# Editing a nanobody against a MerR family regulator

The starting design was a nanobody of 113 residues, modelled against a bacterial MerR family transcriptional regulator, possibly just one domain of it. All structures here were computed, and every effect on binding is a judgement from a predicted interface, with nothing measured. Residues are numbered sequentially along each chain, not by an antibody scheme.

Target sequence: MPGQGKKYYRIGEVSELIGVEPHVLRYWEGEFRQIRTHRVAKQRLYRIEDIDFIRRIKTLLYDQGFTIAGARRRIAEEQKMKGAGDRTNKLLKEIRHELIAIREMIGPNNG

Starting nanobody: QVQLQESGGGLVQAGGSLRLSCAASGNIRGLEMMGWYRQAPGKEREFVAAIFPKNITDYADSVKGRFTISRDNAKNTVYLQMNSLKPEDTAVYYCASLISGYWGQGTQVTVSS

The predicted pose of the binder on its target:
């Protein structure tokens, strides 16, 4: 397995891991803004979460028959649903903290 | 099934031009992203040019400014215009569907000095 313990991958390594050629990956970077590459010494660097996202793109296009436009719409909808879930989880954590604070009202006020 | 057929190869003098064609037939769903590759004797197959939706293009560094990929969707045909040809451009040129993995049989391009 290439990149044992790696935080960043070069485009050639991503190409080998995903099975998608670099010129296709460069095109996807332009079409899917969710790919957050870093440029260091003129090299494109990808994080593991970028690689996971690229795998999703490949699945939509290669396995599920989406067009580029269709894949963009599907991913945008998936991210909208994920964002809603994250906001809900944050709200639930805030409610839990308020309930704990109420239970501990006889303790010192840390402010 | 998609079938890809290259044509337009041949013998040309250095500095000359050729236009390769890739005609597609069958189910054309996989024609959204198309490319040209080449393989010289004793070398690995290498990327030459690609064309994507909205005619976005990409090229190998060795051919930028000399080669132009284009397509005619009405004819289901992809083209590679090759100008300022060099002996090192000598190879079998292949057309490919980048998503579906279909390849043509190749067309020989020979550039003499």
């Amino acid at each position: 397995m290439p990149g044992q313990g790696k935080k960043y991958y070069r485009i050639g390594e991503v190409s080998e891991l995903i099975g998608v050629e670099p010129h296709v990956l460069r095109y996807w970077e332009g079409e899917f803004r969710q790919i957050r590459t870093h440029r260091v010494a003129k090299q494109r660097l990808y994080r593991i979460e970028d690689i996971d996202f690229i795998r999703r793109i490949k699945t939509l296009l290669y396995d599920q028959g989406f067009t580029i436009a269709g894949a963009r719409r599907r991913i945008a909808e998936e991210q909208k649903m994920k964002g809603a879930g994250d906001r809900t989880n944050k709200l639930l954590k805030e409610i839990r903290h308020e309930l704990i604070a109420i239970r501990e009202m006889i303790g010192p006020n840390n402010g | 099934q998609v079938q890809l057929q290259e044509s337009g190869g041949g013998l040309v003098q250095a500095g000359g031009s050729l236009r390769l064609s890739c005609a597609a037939s069958g189910n054309i769903r996989g024609l959204e992203m198309m490319g040209w590759y080449r393989q010289a004797p004793g070398k690995e197959r290498e990327f030459v040019a690609a064309i994507f939706p909205k005619n976005i293009t990409d090229y190998a560094d060795s051919v930028k400014g000399r080669f132009t990929i284009s397509r005619d969707n009405a004819k289901n045909t992809v083209y590679l215009q090759m100008n300022s040809l060099k002996p090192e451009d000598t190879a079998v040129y292949y057309c490919a569907s980048l998503i579906s993995g279909y390849w043509g049989q190749g067309t020989q391009v020979t550039v003499s000095s």

The nanobody sat across two neighbouring patches. The first was a target helix carrying H23, V24, R26 and Y27. From CDR2, F52 lay against H23, V24 and Y27, P53 and I56 leaned on Y27, and D58 formed a salt bridge with R26. Framework residues Y37 and F47 also met target H23, with Y37 hydrogen bonding to it and to target E21.

The second patch ran from target L61 to I68. CDR1 residue E32 touched T67 and hydrogen bonded to the I68 backbone, while CDR3 residues L98 and I99 met Y62. The binder's M33 spanned both patches, and its K54 sat near the like charge of target R72.

Each trial edited the current lead, initially this design, and was compared with it.

## CDR2 and the helix around target H23

Trial 1 made the edits E32H, A50L and D58S, which together were expected to hurt binding. The variant had no reliable pose, so only the old contacts offer clues. Serine cannot supply the charge that D58 offered target R26, and histidine may not reproduce the hydrogen bond from E32 to target I68. Leucine also added bulk where A50 had only grazed target H23.

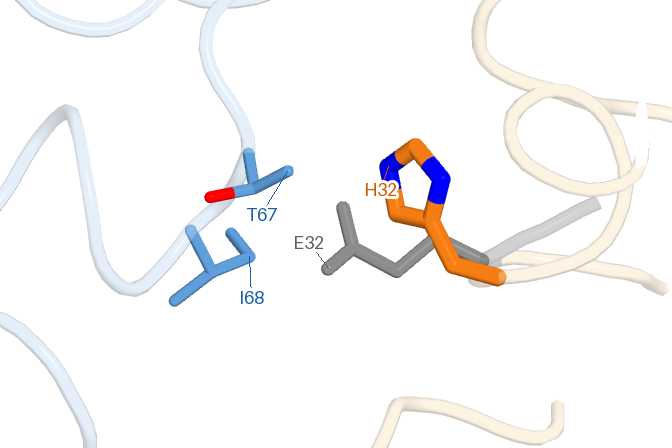
E32H near target T67 and I68, overlaid on the earlier pose, with the old side chain gray, the new one orange and target residues blue. The close-ups each come from a single predicted structure, whose polar contacts are dashed; some don't hold up in repeat predictions, and the text doesn't count them.

Trial 2 combined F52Y, K54R and I99L, and was expected to help greatly. F52 had offered only packing, whereas Y52 kept the contact with target Y27 and hydrogen bonded to both the side chain and backbone of target H23. Tyrosine suits such a site because it pairs a flat ring with a hydroxyl. R54 remained near target R72 but gained a salt bridge to target E31.

In CDR3, L99 kept target Y62 but lost the contact I99 had with L61. Packing against target H23 also passed from the binder's Y37 to its L98. The new polar bonds plausibly explain the gain, though no edit was tested alone. All three were carried forward in the current lead.

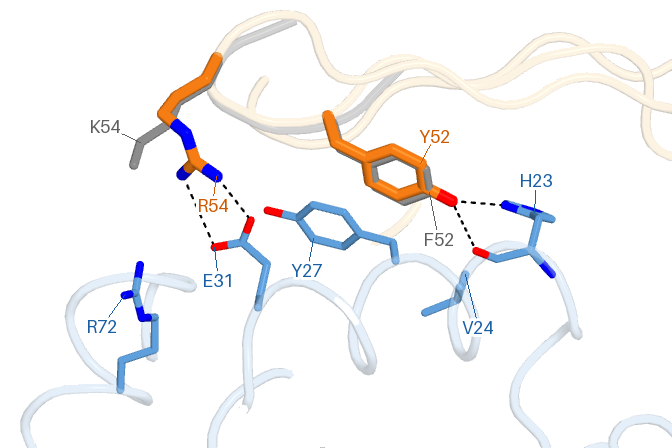
F52Y and K54R with target H23, V24, Y27, E31 and R72.

Trial 3, R29L with D58E, was expected to hurt. The longer E58 preserved the salt bridge to target R26 and added packing on H23. In CDR1, however, R29 had rested on target G65, and leucine found no lasting contact. That loss may have outweighed the extra packing, or glutamate may have fitted less well. Neither edit was kept.

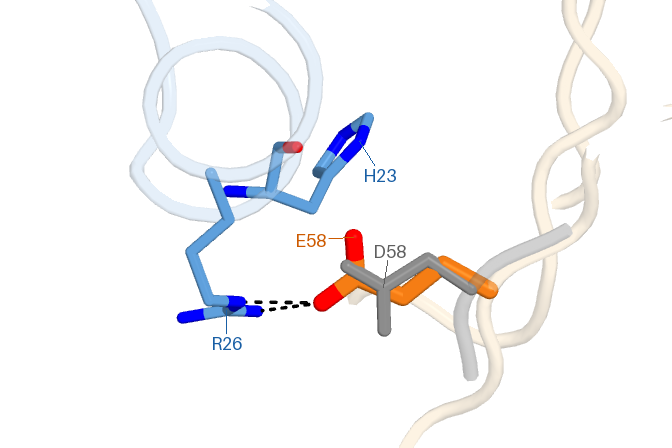
D58E beside target H23 and R26.

## CDR1 and the target loop at G65 to T67

In trial 4, G30D and E32A were expected to help, and both entered the current lead. Position 30 had no steady contact before or after, and alanine gave up the contacts E32 had made with target T67 and I68. These changes do not explain the gain.

One clue lies nearby. In this design the binder's R29 hydrogen bonded to the backbones of target L61 and F66 and lay against G65 and T67. Arginine can donate hydrogen bonds to several backbone carbonyls at once, and the edits may have helped CDR1 present it.

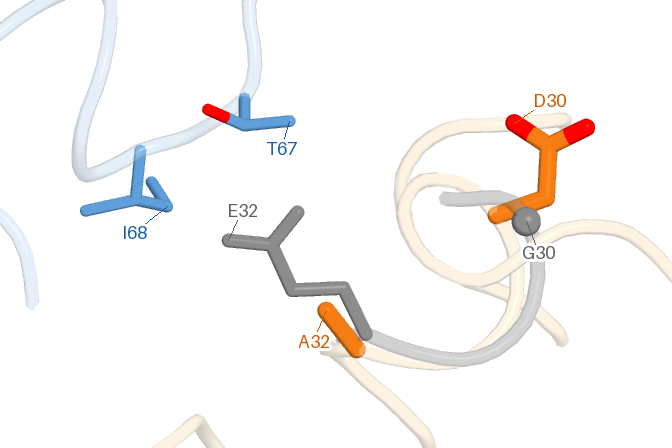
E32A and G30D with target T67 and I68.

## The surface around target Y27

For trial 5, Y52D and P53R, the expectation was that binding would be badly hurt. No dependable pose emerged. Aspartate has neither the ring that Y52 laid on target Y27 nor its reach toward H23. P53 had only brushed target Y27, but proline restricts the backbone and may have helped shape CDR2.

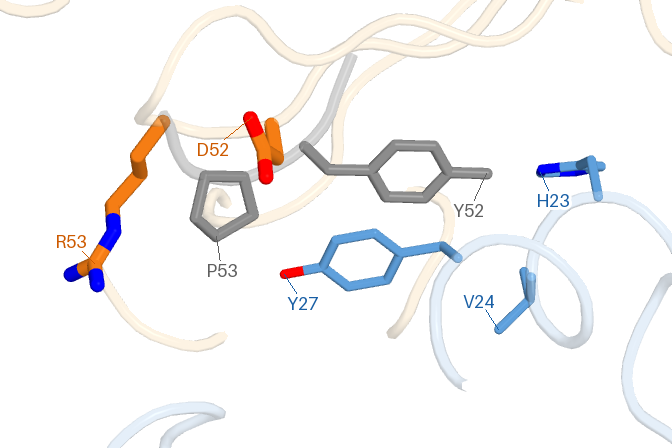
Y52D and P53R overlaid on the earlier pose, near target H23, V24 and Y27.

Trial 6 brought together M33V, Y52V and D58Q, and was expected to hurt severely. The variant could not be placed with confidence. Valine is shorter than M33, which had stretched between target Y27 and I68, and it cannot make the side-chain hydrogen bonds of Y52. Neutral glutamine also removed the charge facing target R26.

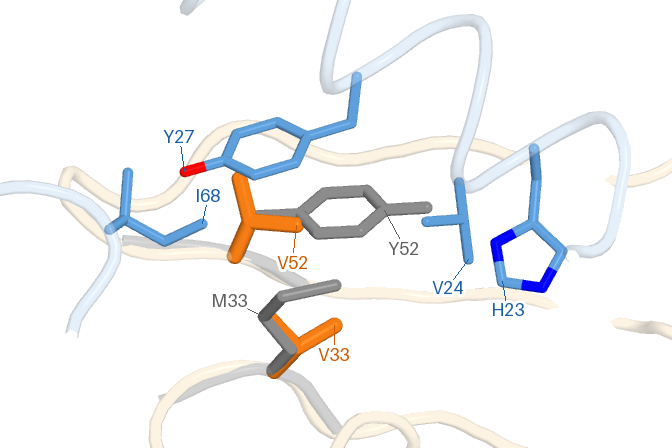
Y52V and M33V overlaid on the earlier pose, with target H23, V24, Y27 and I68.

The edits of trial 7, P53L and I56V, were also expected to hurt a great deal. Both residues stayed nonpolar, yet the pose became uncertain. Valine trimmed a carbon from a side chain resting on target Y27, and leucine removed proline's backbone constraint. Such modest contacts hardly explain so large a loss, so loop shape may have been involved.

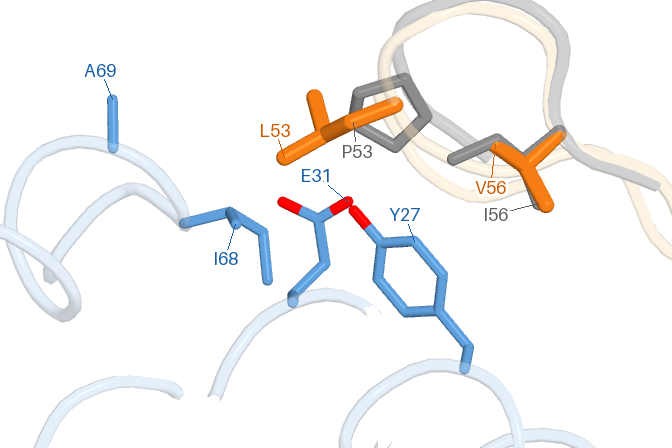
P53L and I56V overlaid on the earlier pose, with target Y27, E31, I68 and A69.

Trial 8 introduced R29P, Y52W and R54Y, a set expected to do considerable harm. The nanobody adopted a different pose, with W52 against the target's R96, L99 and I100, far along the chain from H23. P29 and Y54 had no steady partners. Removing both arginines took away the bonds to the target's L61 and F66 backbone and to its E31, and the new tryptophan contacts apparently did not compensate.

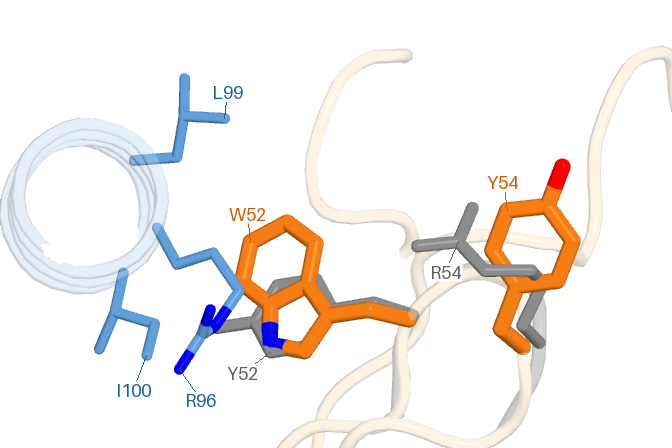
Y52W and R54Y with target R96, L99 and I100, the old binder overlaid on the new pose.

## The CDR loops on both patches

P53M and L98F, in trial 9, were expected to hurt substantially. The binder's L98 had fitted against target H23, which Y37, F47 and Y52 also contacted. A rigid phenyl ring may have crowded that spot, while methionine may have loosened CDR2. With no trustworthy pose, both ideas remain guesses.

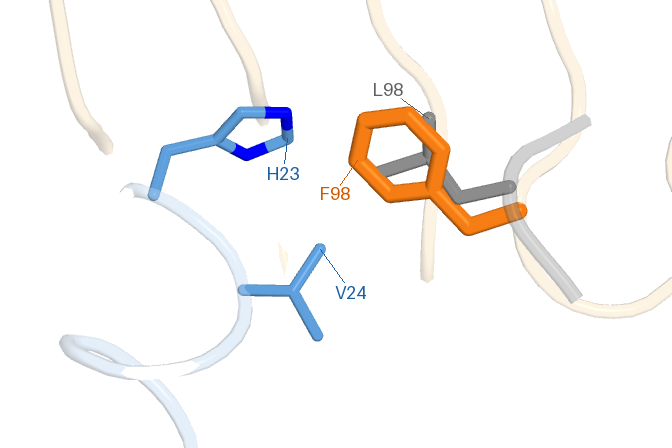
L98F overlaid on the earlier pose, beside target H23 and V24.

Trial 10 paired R29M with Y52I and was expected to hurt markedly. No convincing pose was found. Methionine keeps much of arginine's length but cannot donate its hydrogen bonds to the backbone of target L61 and F66. Isoleucine likewise cannot bond to target H23, so the variant lost a polar anchor on each patch.

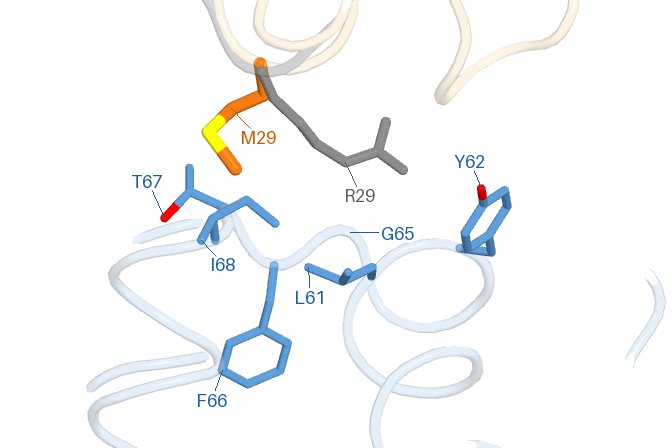
R29M overlaid on the earlier pose, with target L61, Y62, G65, F66, T67 and I68.

With M33L and Y52V, trial 11 was expected to hurt heavily, and its pose was unresolved. Leucine is a common substitute for methionine, but its branched shape may fit differently between target Y27 and I68. Valine again removed the ring and hydroxyl of Y52, so this trial cannot show whether leucine alone would be tolerated.

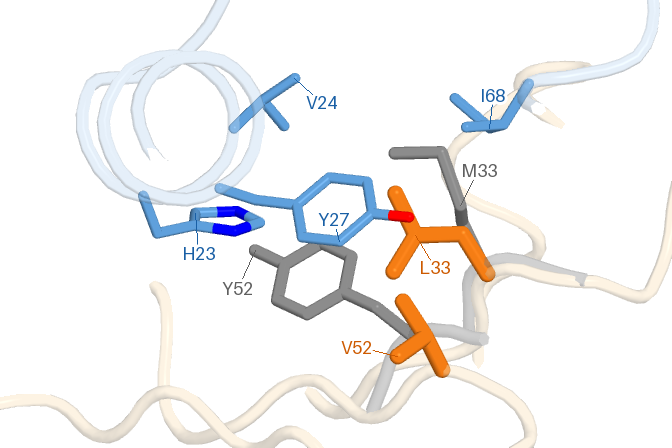
M33L and Y52V overlaid on the earlier pose, with target H23, V24, Y27 and I68.

Trial 12 restored three starting residues through A32E, Y52F and R54K, and was expected to hurt greatly. E32 touched target T67 again, and K54 retained the salt bridge to target E31. F52 lay against target H23, V24 and Y27 but made no hydrogen bonds. In addition, the binder's M33 lost target Y27 and its L98 lost target H23. Since the salt bridge survived, the missing hydroxyl is a likely contributor, though the other reversions may share responsibility.

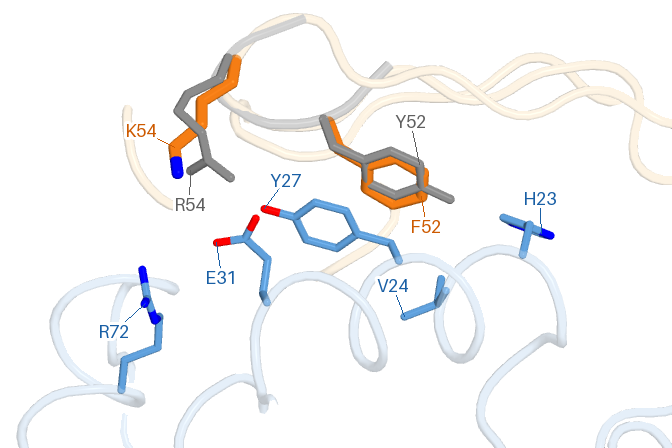
Y52F and R54K with target H23, V24, Y27, E31 and R72.

A large loss was expected from trial 13, which made Y52F, P53T and L98F. Its pose was unreliable. Phenylalanine at 52 could not hydrogen bond to target H23, and the one at 98 brought more bulk toward that same residue. Threonine also replaced the rigid proline of CDR2.

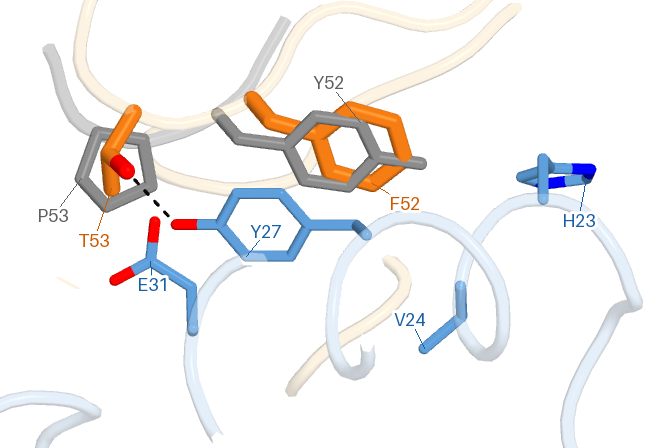
Y52F and P53T with target H23, V24, Y27 and E31.

Trial 14 changed CDR1 alone, with R29L and M33H, and was expected to hurt badly. Even with CDR2 intact, the variant had no secure placement. Leucine could not replace the bonds from R29 to the target backbone, and histidine put a polar ring where methionine had packed between target Y27 and I68.

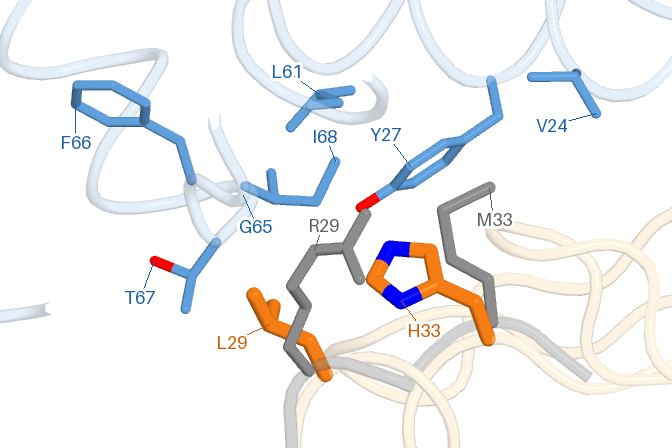
R29L and M33H overlaid on the earlier pose, with target V24, Y27, L61, G65, F66, T67 and I68.

## Charged and polar contacts around the site

The combination in trial 15, R29N, R54K and D58W, was expected to hurt sharply. No firm pose resulted. Asparagine can donate hydrogen bonds, but it may be too short to reach target L61 and F66 as R29 had. Tryptophan replaced the salt bridge to target R26 with uncharged bulk. Lysine at 54 seems the milder edit, having reached target E31 in trial 12.

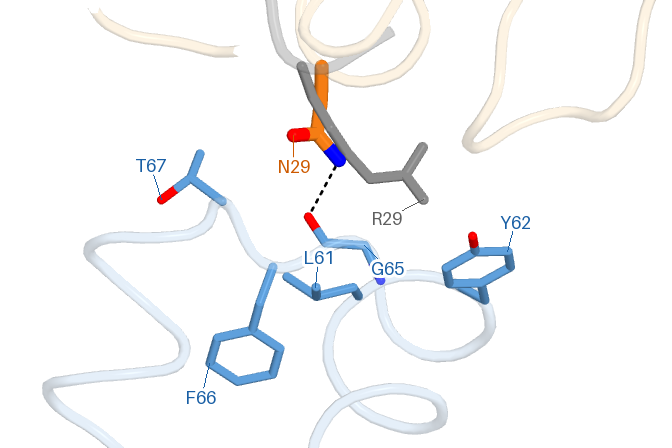
R29N with target L61, Y62, G65, F66 and T67.

In trial 16, Y52L, P53Y and L99K were expected to hurt considerably, leaving the pose in doubt. Leucine could not bond to target H23, and tyrosine at 53 put a large ring in place of compact proline. Lysine brought a charge to where the binder's L99 had made a nonpolar contact with target Y62.

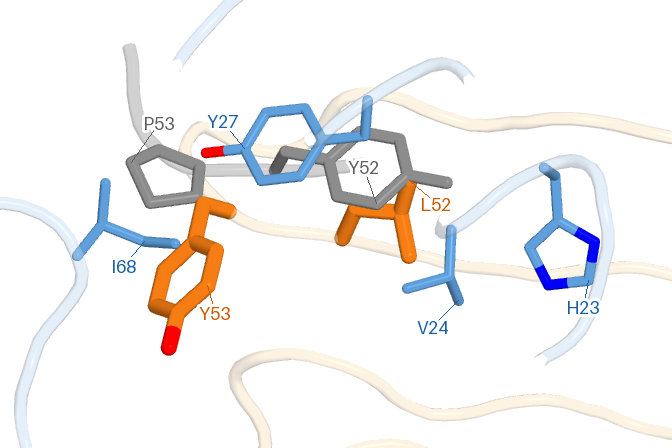
Y52L and P53Y with target H23, V24, Y27 and I68.

Trial 17 made R29Y, Y52W and L99R, and binding was expected to suffer severely. The model gave no credible pose. Tyrosine has one hydroxyl in place of the several donors that R29 offered the target loop, and tryptophan presents a larger ring and a differently placed donor to target H23. Arginine can stack on aromatic rings such as target Y62, but nothing here showed it doing so.

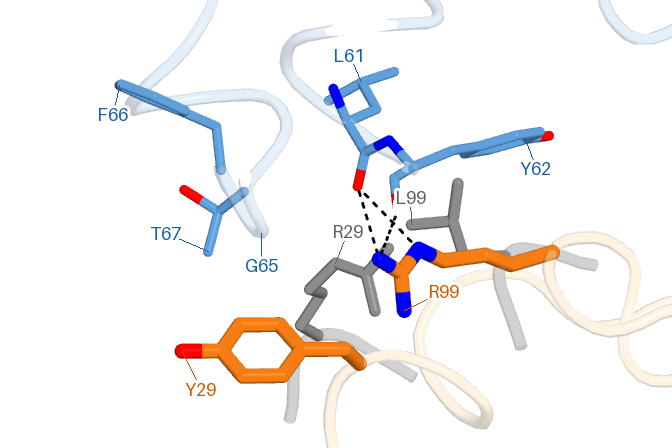
L99R and R29Y with target L61, Y62, G65, F66 and T67.

Trial 18, with Y52T, R54K and D58T, was expected to hurt greatly and gave no settled pose. Threonine has a hydroxyl, but it lies too near the backbone to mimic the reach of Y52 toward target H23. Lysine kept the positive charge at 54, while threonine at 58 removed the negative charge facing target R26.

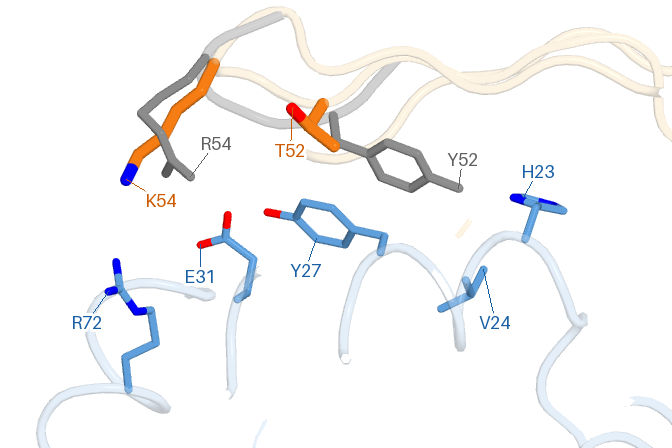
Y52T and R54K overlaid on the earlier pose, with target H23, V24, Y27, E31 and R72.

## What this target wants from a binder

The best design overall came from trial 4 and carried G30D, E32A, F52Y, K54R and I99L. It was predicted to bind far better than the start, although its modelled interface was only moderately confident.

Final nanobody: QVQLQESGGGLVQAGGSLRLSCAASGNIRDLAMMGWYRQAPGKEREFVAAIYPRNITDYADSVKGRFTISRDNAKNTVYLQMNSLKPEDTAVYYCASLLSGYWGQGTQVTVSS

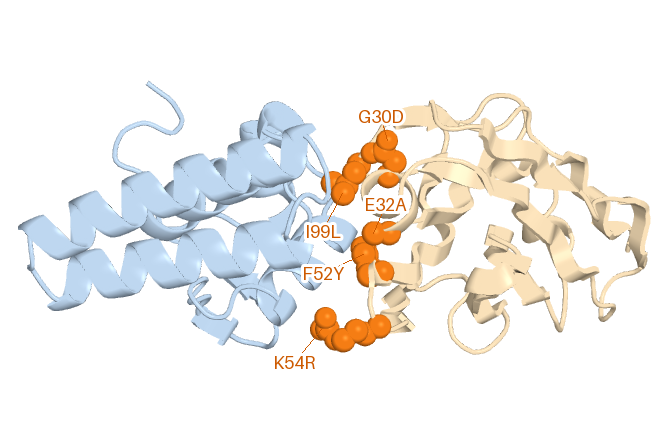
The whole final complex, with the target pale blue, the binder pale orange and side chains that differ from the start as orange spheres.

On the target helix, the predictions favor a tyrosine at binder position 52 that hydrogen bonds to H23 and packs on Y27. Binder Y37, F47 and L98 complete the setting for H23, and I56 and the flexible, nonpolar M33 cover Y27. Complementary charges flank this core, with binder D58 facing target R26 and binder R54 facing target E31.

On the second patch, they favor a long hydrogen bond donor, arginine, at binder position 29 for the backbone of target L61 and F66, and a nonpolar leucine at 99 against target Y62. Aspartate at 30 and alanine at 32 were favored as a pair, without steady contacts of their own.

The predictions argue against removing the ring or hydroxyl of binder Y52, replacing R29, M33 or P53, neutralizing D58, enlarging L98 or placing a positive charge at 99. Every trial changed several residues, so these preferences rest on recurring patterns and modelled contacts, with no single edit isolated.